# Tuning a nanobody against a bacterial VRR-NUC protein

The target was a bacterial protein containing a VRR-NUC domain, and the sequence used may cover just one domain of it. The site was a helix, the loop after it and an adjoining strand region. The binder was a 123-residue nanobody.

Target sequence: MTQEAFFHDWLVSHLQVRLARDYKEIKANIGEDRKHEFNKHYPDLILANQGMVLAIMEVETEESTTAEQAGRWKELAGLGAKLILMVPNHTRPKVMDLVLQAGLAGKVGVGSYEITIKM

Starting nanobody: QVQLQESGGGLVQAGGSLRLSCAASGQTFSINYMGWFRQAPGKEREFVALIRWSDGRPYYADSVQGRFTISRDNAETTVYLQMNSLKPEDTAVYYCAANGKGNYFLGEENFYWGQGTQVTVSS

Backbone model:
């Protein structure tokens, strides 16, 4: 497991806990054992209430914020649930450009995260 | 607060052209992207074209690429949509949309919206 893959999976797990106040049913696809399918895909997080999927979330890293990954965003945005991208704060301008180039304006939400180490 | 006013809609035959205009007023210094979405009856509102205000870079939906051209008048805070080679499937209410400066999120709730202008393309 690469350091990026470990960080990604840790963040997915952390978000699952953080979002529990807003969604009563959260399923996470962590590691290589992707167990929770949504319409033939395995989003990082499936956010639901009472059996109804309200949103899906994909967690990106600096390395994964690429035009290739935007193709996956386009696929996920077409699945019938709101797609939320969770991205590093400093990548937001690049992500917005990629979202626009993929034709996803109005279709996705973009949240951001930031890691702060105080010395 | 940004207010948007569209104009230029109407009825046109297939293969024809129309030009839409949208003027922004209010706190227009906050606009990062401005452009157009459309909504056909019984369908969700969909992206058509946006222009990045900082440098004028245009973005288009695949369905209109090569037929529609977005442009701007920076001094008047106005965008235009030149629609050529119109098809019956372009029939929709066209909404002007503006995404504010300092707002990097492109969800539908992150845009200011105009009231819409009807474009009808007859076969």
């Amino acid at each position: 497991m690469t350091q990026e893959a470990f960080f990604h999976d840790w963040l997915v797990s952390h978000l699952q806990v953080r979002l529990a106040r807003d969604y009563k049913e959260i399923k996470a696809n962590i590691g290589e054992d992707r167990k929770h399918e949504f319409n033939k895909h395995y989003p990082d997080l499936i956010l639901a209430n009472q059996g109804m999927v309200l949103a899906i979330m994909e967690v990106e890293t600096e390395e994964s914020t690429t035009a290739e990954q935007a193709g996956r965003w386009k696929e996920l945005a077409g699945l019938g649930a709101k797609l939320i991208l969770m991205v590093p704060n400093h990548t937001r301008p690049k992500v917005m450009d990629l979202v626009l180039q993929a034709g996803l304006a109005g279709k996705v939400g973009v949240g951001s995260y930031e890691i702060t180490i105080k010395m | 607060q940004v207010q948007l006013q569209e104009s230029g809609g109407g009825l046109v035959q297939a293969g024809g052209s129309l030009r839409l205009s949208c003027a922004a007023s209010g706190q227009t210094f906050s606009i990062n992207y401005m452009g157009w979405f459309r909504q056909a009856p019984g369908k969700e509102r969909e992206f058509v074209a946006l222009i990045r205000w900082s440098d004028g870079r245009p973005y288009y939906a695949d369905s209109v690429q090569g037929r529609f051209t977005i442009s701007r008048d920076n001094a008047e805070t106005t965008v235009y949509l030149q629609m050529n080679s119109l098809k019956p499937e372009d029939t929709a209410v066209y909404y002007c949309a503006a995404n504010g400066k300092g707002n990097y999120f492109l969800g539908e709730e992150n845009f200011y919206w105009g009231q819409g202008t009807q474009v009808t393309v007859s076969s």

Numbering runs sequentially along each chain, without an antibody scheme. All structures and shifts in binding came from computer evaluation of predicted interfaces, and none was measured.

At the start, binder Tyr33 lay against target Met96 and Leu100, while binder Arg52, Arg57 and Tyr59 converged on target Asp97. Framework Phe37 and Phe47 met the target's loop, and CDR3 ran from the helix to the strands. Each step was compared with the best design so far.

## The helix face and the CDR3 residues around it

Step 1, p.Phe111Gln, was expected to reduce affinity. Binder Phe111 had made no lasting contact with the target, yet with glutamine the complex could not be placed reliably. The contacts do not explain this, though the ring may have supported CDR3.

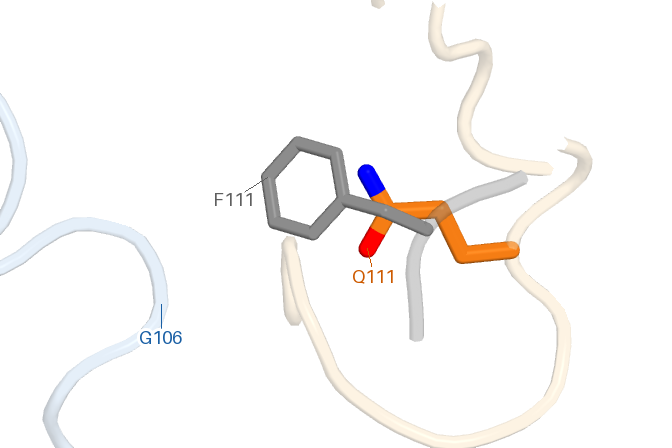
The p.Phe111Gln change near target Gly106, with the old side chain gray, the new one orange and target residues blue. Dashes in these pictures mark polar contacts in a single prediction; some don't hold up in repeat predictions, and the text doesn't count them.

Step 2 paired p.Tyr33Leu with p.Trp53Arg, and enhanced affinity was expected. The smaller leucine kept the hydrophobic contact with target Leu100 but gave up target Met96, while binder Tyr104 gained contact with target Pro93. Neither residue at position 53 engaged the target consistently. The credit could not be divided, and both changes were carried forward.

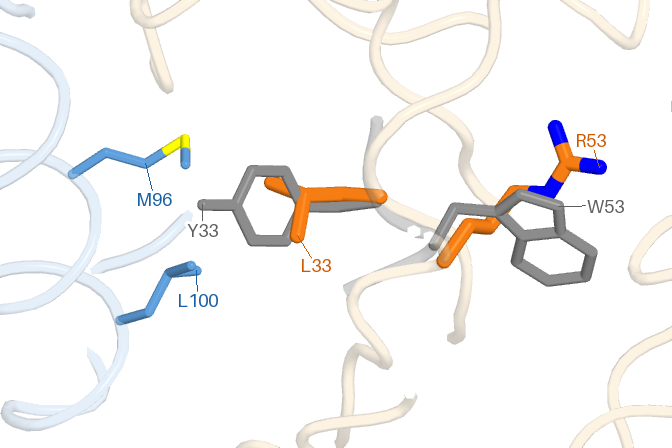
The p.Tyr33Leu and p.Trp53Arg changes, with target Met96 and Leu100.

Step 3 combined p.Tyr104Ile, p.Leu106Lys and p.Glu108His, for a large expected reduction in affinity. Binder Tyr104 had covered target Arg92, Pro93 and Met96, and binder Leu106 had nestled against target Met96, Val99 and Leu100. Binder Glu108 had only grazed the loop. No dependable pose remained. A charge in that greasy patch was a plausible cause, though not an isolated one.

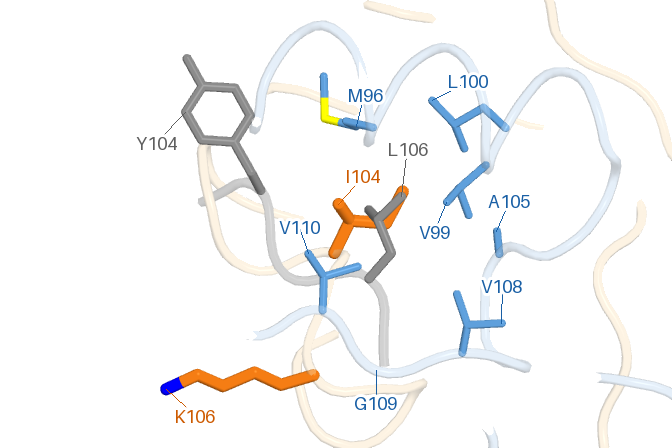
The p.Tyr104Ile and p.Leu106Lys changes laid onto the earlier pose, near target Met96, Val99 and Leu100.

In step 4, p.Tyr59Asp, p.Asn103Phe and p.Leu106Tyr were expected to cut affinity sharply. The binding mode became uncertain. Binder Asn103 had been free of regular contacts, but aspartate replaced a hydrogen-bond donor to target Asp97 with a like charge, and tyrosine may have been too bulky for the leucine's patch.

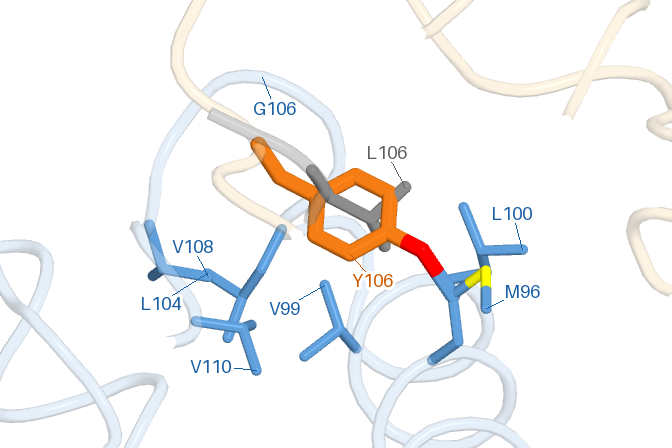
The p.Leu106Tyr change among target Met96, Val99, Leu100 and Val108.

Step 5 tried p.Tyr104Arg with p.Leu106Gln, and expected affinity fell steeply. Again no trustworthy pose emerged. Both side chains had covered largely nonpolar parts of the target helix, which their polar replacements probably suited less well.

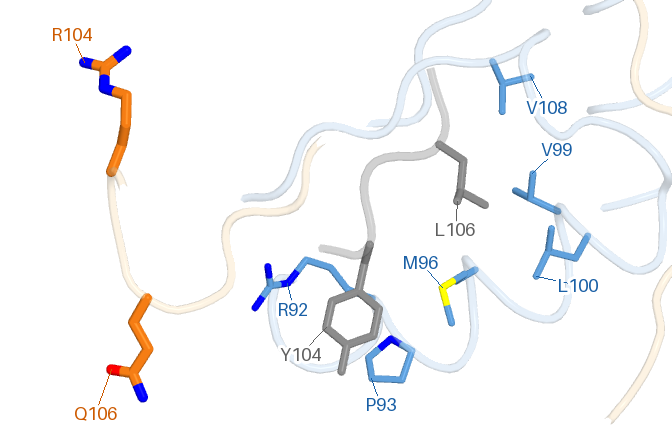
The p.Leu106Gln and p.Tyr104Arg changes laid onto the earlier pose, by target Arg92, Met96 and Leu100.

## The strand edge and its surroundings

Step 6, p.Phe105Asp, was expected to enhance affinity greatly. The phenylalanine had rested on target Val110 and Gly111. Aspartate sat against target Gly109 and Val110 and hydrogen-bonded to the latter's backbone, while binder Leu106 traded target Val99 for Ala105. An exposed strand edge offers unpaired backbone groups, which probably favored a short hydrogen-bond acceptor over a ring. This change was kept.

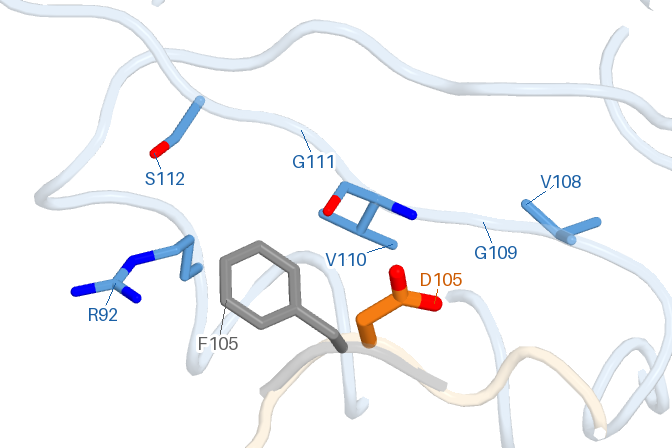
The p.Phe105Asp change beside target Arg92, Gly109 and Val110.

With p.Gly107Leu in step 7, expected affinity was essentially unchanged. Leucine retained glycine's backbone hydrogen bond to target Val108 and added contact with target Lys82 and Lys107 through Gly109. Binder Leu106 and Glu108 gained backbone bonds too, but binder Asp105 lost its hold on target Val110. Gains and losses apparently cancelled, and the change was not adopted.

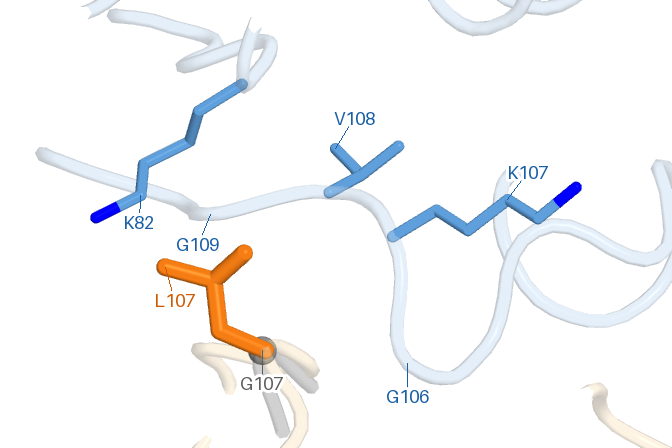
The p.Gly107Leu change next to target Lys82, Val108 and Gly109.

Step 8, p.Asn110Ser, was expected to leave affinity about level. Neither side chain engaged the target consistently. Binder Leu106 and Glu108 gained the same backbone bonds as in step 7, so those bonds did not require leucine at 107. Asparagine stayed.

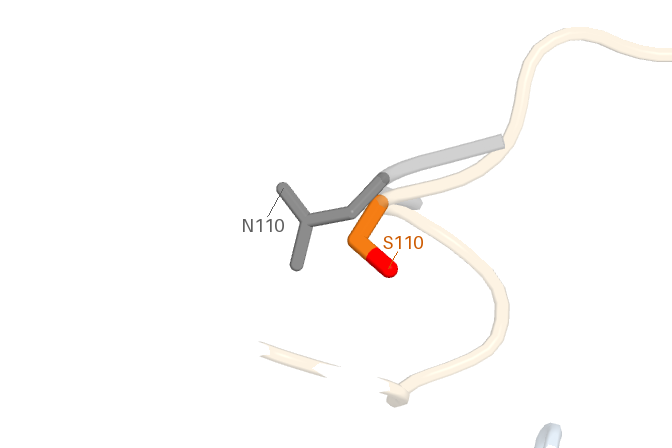
The p.Asn110Ser change, with no target residue close enough to be drawn.

Step 9 joined p.Tyr59His to p.Phe111Tyr, with reduced affinity expected. Histidine still met target Leu100 but lost tyrosine's hydrogen bond to target Asp97 and its contact with Gln101. The salt bridge from binder Arg57 to that aspartate also disappeared. Both rings at 111 merely brushed the target's loop, making position 59 the likelier cause.

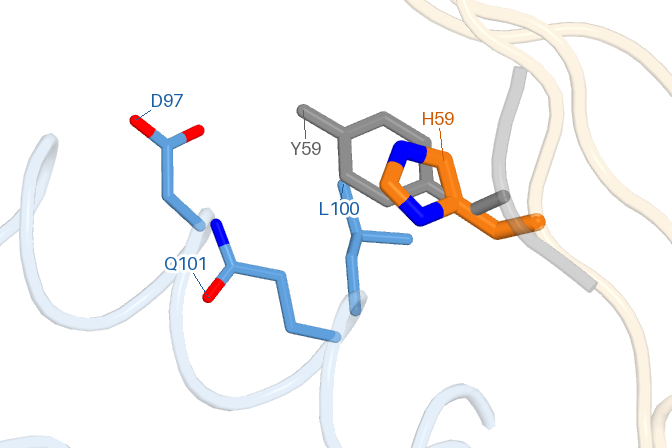
The p.Tyr59His change facing target Asp97, Leu100 and Gln101.

Step 10 brought together p.Arg57Lys, p.Asn99Leu and p.Gly107Leu, and was expected to enhance affinity. Lysine preserved the salt bridge to target Asp97, and binder Leu99 lightly touched target Met96, where asparagine had made no regular contact. Binder Leu107 lay against target Lys82, Val108 and Gly109, and its neighbors gained backbone bonds to target Val108 and Gly106. Since p.Gly107Leu alone had been neutral, the gain presumably needed at least one of the other changes. All three were carried forward.

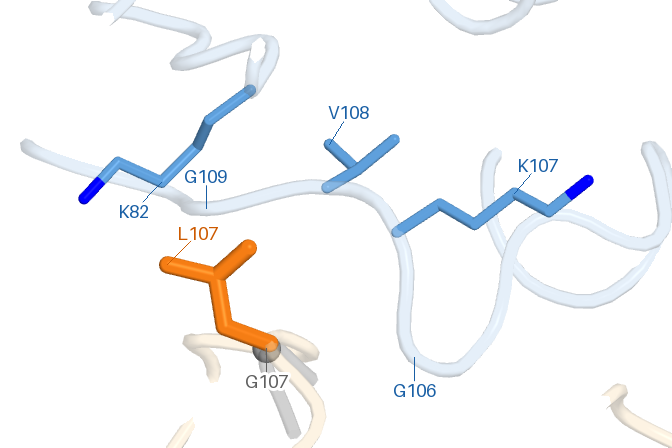
The p.Gly107Leu change against target Lys82, Val108 and Gly109.

For step 11, p.Leu33Val, p.Leu107Met and p.Phe111Tyr lowered the expected affinity. The shorter valine only skimmed target Met96 and Leu100, and the ring at 111 remained peripheral. Methionine kept side-chain contact with the strands but lost the backbone bond to target Val108, while binder Glu108 lost its bond to target Gly106. Looser contact at either helix or strand could have been responsible.

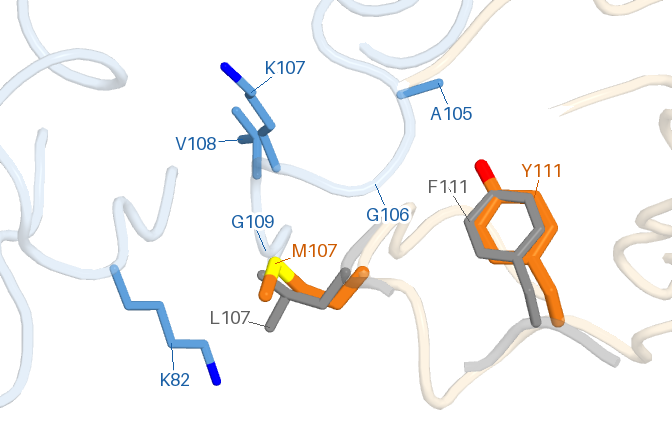
The p.Leu107Met and p.Phe111Tyr changes near target Lys82, Gly106 and Val108.

Step 12 comprised p.Asn32Arg, p.Tyr59Trp and p.Leu107Ile, and was expected to reduce affinity severely. Arginine lost asparagine's faint contact with target Met96. Tryptophan still covered target Leu100 and Gln101, but neither it nor binder Lys57 bonded to target Asp97. Isoleucine hardly reached the strand, and the backbone bonds from binder positions 106 and 107 to target Val108 vanished, along with that from binder Glu108. Branching close to the backbone may have hindered this pairing.

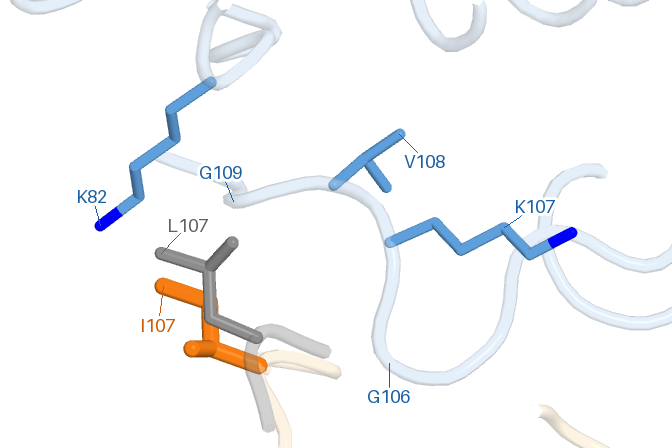
The p.Leu107Ile change beside target Lys82, Val108 and Gly109.

## The helix contacts of all three CDRs

Step 13, p.Tyr104Arg with p.Leu106Met, was expected to reduce affinity. Methionine kept leucine's hydrophobic partners and backbone bonds, and added some loop contact. Arginine met target Arg92, with a hydrogen bond involving backbone, but left target Pro93 and Met96. The lost aromatic cover seemed the likelier cost. The drop was milder than in step 5, which shared the arginine, consistent with position 106 preferring a nonpolar chain, although the background also differed.

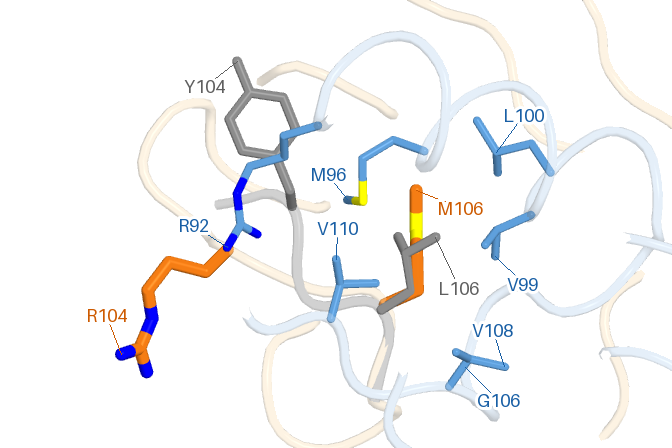
The p.Leu106Met and p.Tyr104Arg changes with target Arg92, Met96, Val99 and Leu100.

In step 14, p.Tyr59Glu alone brought a large expected reduction in affinity. Tyrosine had hydrogen-bonded to target Asp97 while lying across Leu100 and Gln101, and with glutamate no reliable pose was found. Removing the ring and setting a carboxylate beside the target's aspartate probably both hurt.

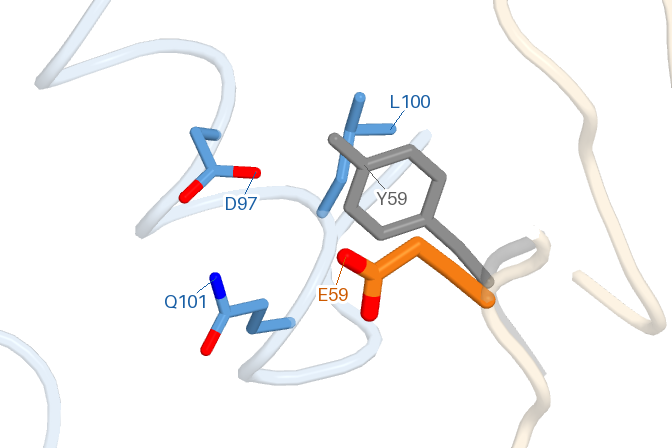
The p.Tyr59Glu change laid onto the earlier pose, by target Asp97, Leu100 and Gln101.

Step 15 used p.Leu33Met and p.Tyr104Lys, which were expected to reduce affinity drastically. The complex could not be positioned with confidence. Methionine was a fairly conservative substitute against target Leu100, so suspicion fell on lysine, which replaced a broad ring with a positive charge near target Arg92.

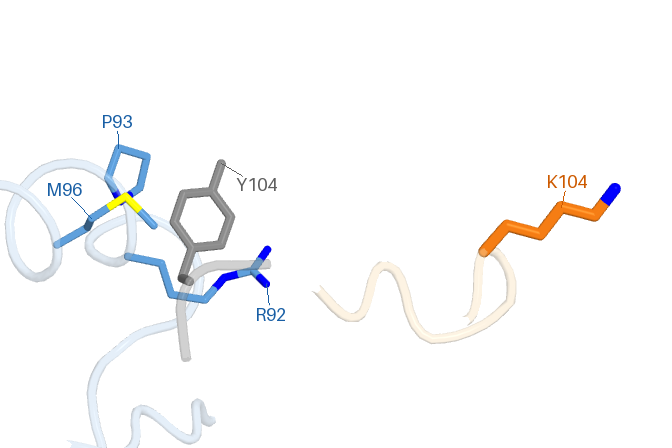
The p.Tyr104Lys change laid onto the earlier pose, near target Arg92, Pro93 and Met96.

## The strands and the acidic spot on the helix

Step 16 grouped p.Asn32Asp, p.Asn103Tyr and p.Leu107Tyr, and expected affinity dropped heavily. Binder positions 32 and 103 only grazed target Met96, before and after. Binder Tyr107 kept the strand contacts and hydrogen-bonded to the backbone of target Leu83 and Gly109, but its own backbone bond to target Val108 was lost, as was that of binder Glu108 to target Gly106. The disturbed pairing may have mattered, though the contacts do not fully explain so large a loss.

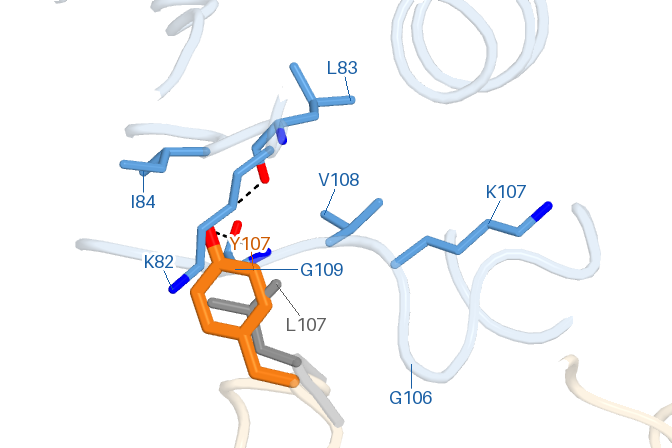
The p.Leu107Tyr change among target Lys82, Leu83, Val108 and Gly109.

Reduced affinity was expected from step 17, p.Tyr59His with p.Leu107Phe. Phenylalanine reached further, to target Leu83 and Ile84, and retained the backbone bond to target Val108, although binder Leu106 slipped off target Leu100. As in step 9, histidine kept only target Leu100, and position 57 lost its salt bridge. The recurrence suggested that binder Tyr59 helped organize the contacts around target Asp97.

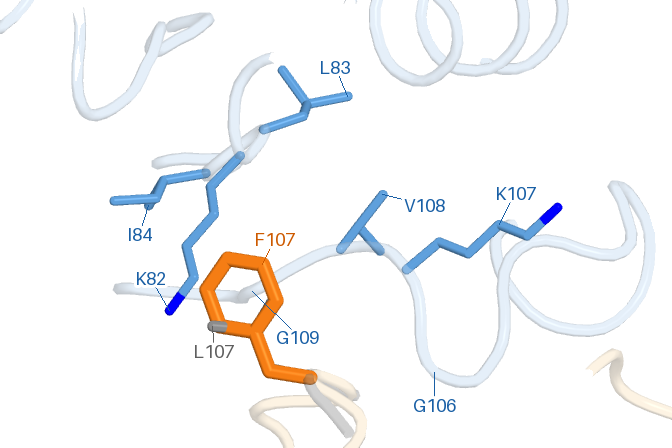
The p.Leu107Phe change against target Lys82, Leu83, Ile84 and Val108.

Step 18, p.Tyr59Asn with p.Glu109Tyr, was expected to reduce affinity by a wide margin. No credible pose survived. Asparagine was probably too short to span target Asp97, Leu100 and Gln101 as tyrosine had. Binder Glu109 had by then only brushed target Lys82, though losing its complementary charge may have contributed.

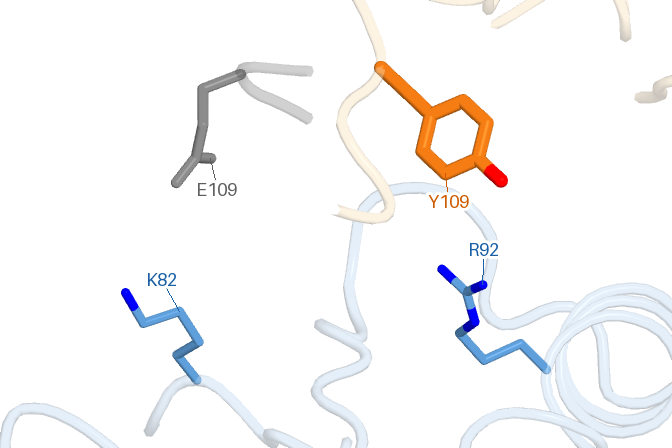
The p.Glu109Tyr change laid onto the earlier pose, with target Lys82 and Arg92.

## The whole interface

The best design overall came from step 10 and carried p.Tyr33Leu, p.Trp53Arg, p.Arg57Lys, p.Asn99Leu, p.Phe105Asp and p.Gly107Leu. Its predicted affinity was far above that of the start, and its interface was modelled with confidence.

Final nanobody: QVQLQESGGGLVQAGGSLRLSCAASGQTFSINLMGWFRQAPGKEREFVALIRRSDGKPYYADSVQGRFTISRDNAETTVYLQMNSLKPEDTAVYYCAALGKGNYDLLEENFYWGQGTQVTVSS

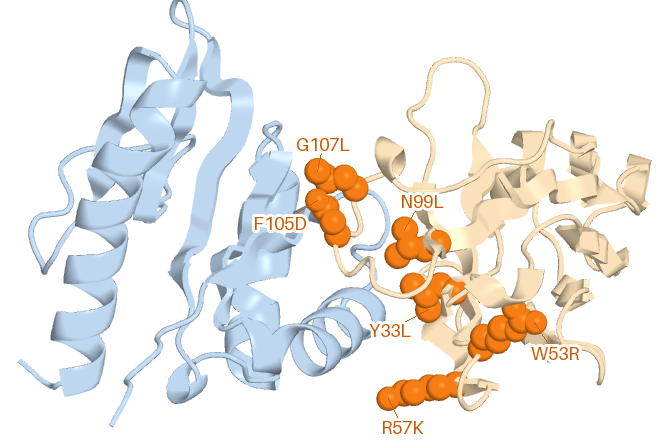
The final complex, with the target pale blue, the binder pale orange and side chains that differ from the start as orange spheres.

On the helix, the predictions favored surrounding target Asp97 with positive side chains at binder 52 and 57 and a tyrosine at 59, whose ring also covered target Leu100 and Gln101. The neighboring nonpolar surface suited binder Tyr104 over target Pro93 and Met96, binder Leu106 against target Met96, Val99 and Leu100, and binder Leu33 at its edge. Framework Phe37 and Phe47 covered the target's loop, and binder Asp62 paired with target Lys74, though these were never varied.

Along the strand, the predictions favored backbone pairing from binder 106 to 108, with glycine or leucine at 107. Aspartate in place of phenylalanine at 105 gave the clearest single gain, although its hydrogen bond to target Val110 did not persist in the final model.

The predictions argued against replacing binder Tyr59, especially with an acid, and against glutamine at 111. They also disfavored designs with a positive charge at 104, a polar or charged residue at 106, or disrupted backbone pairing around 107, though that evidence came from combined changes.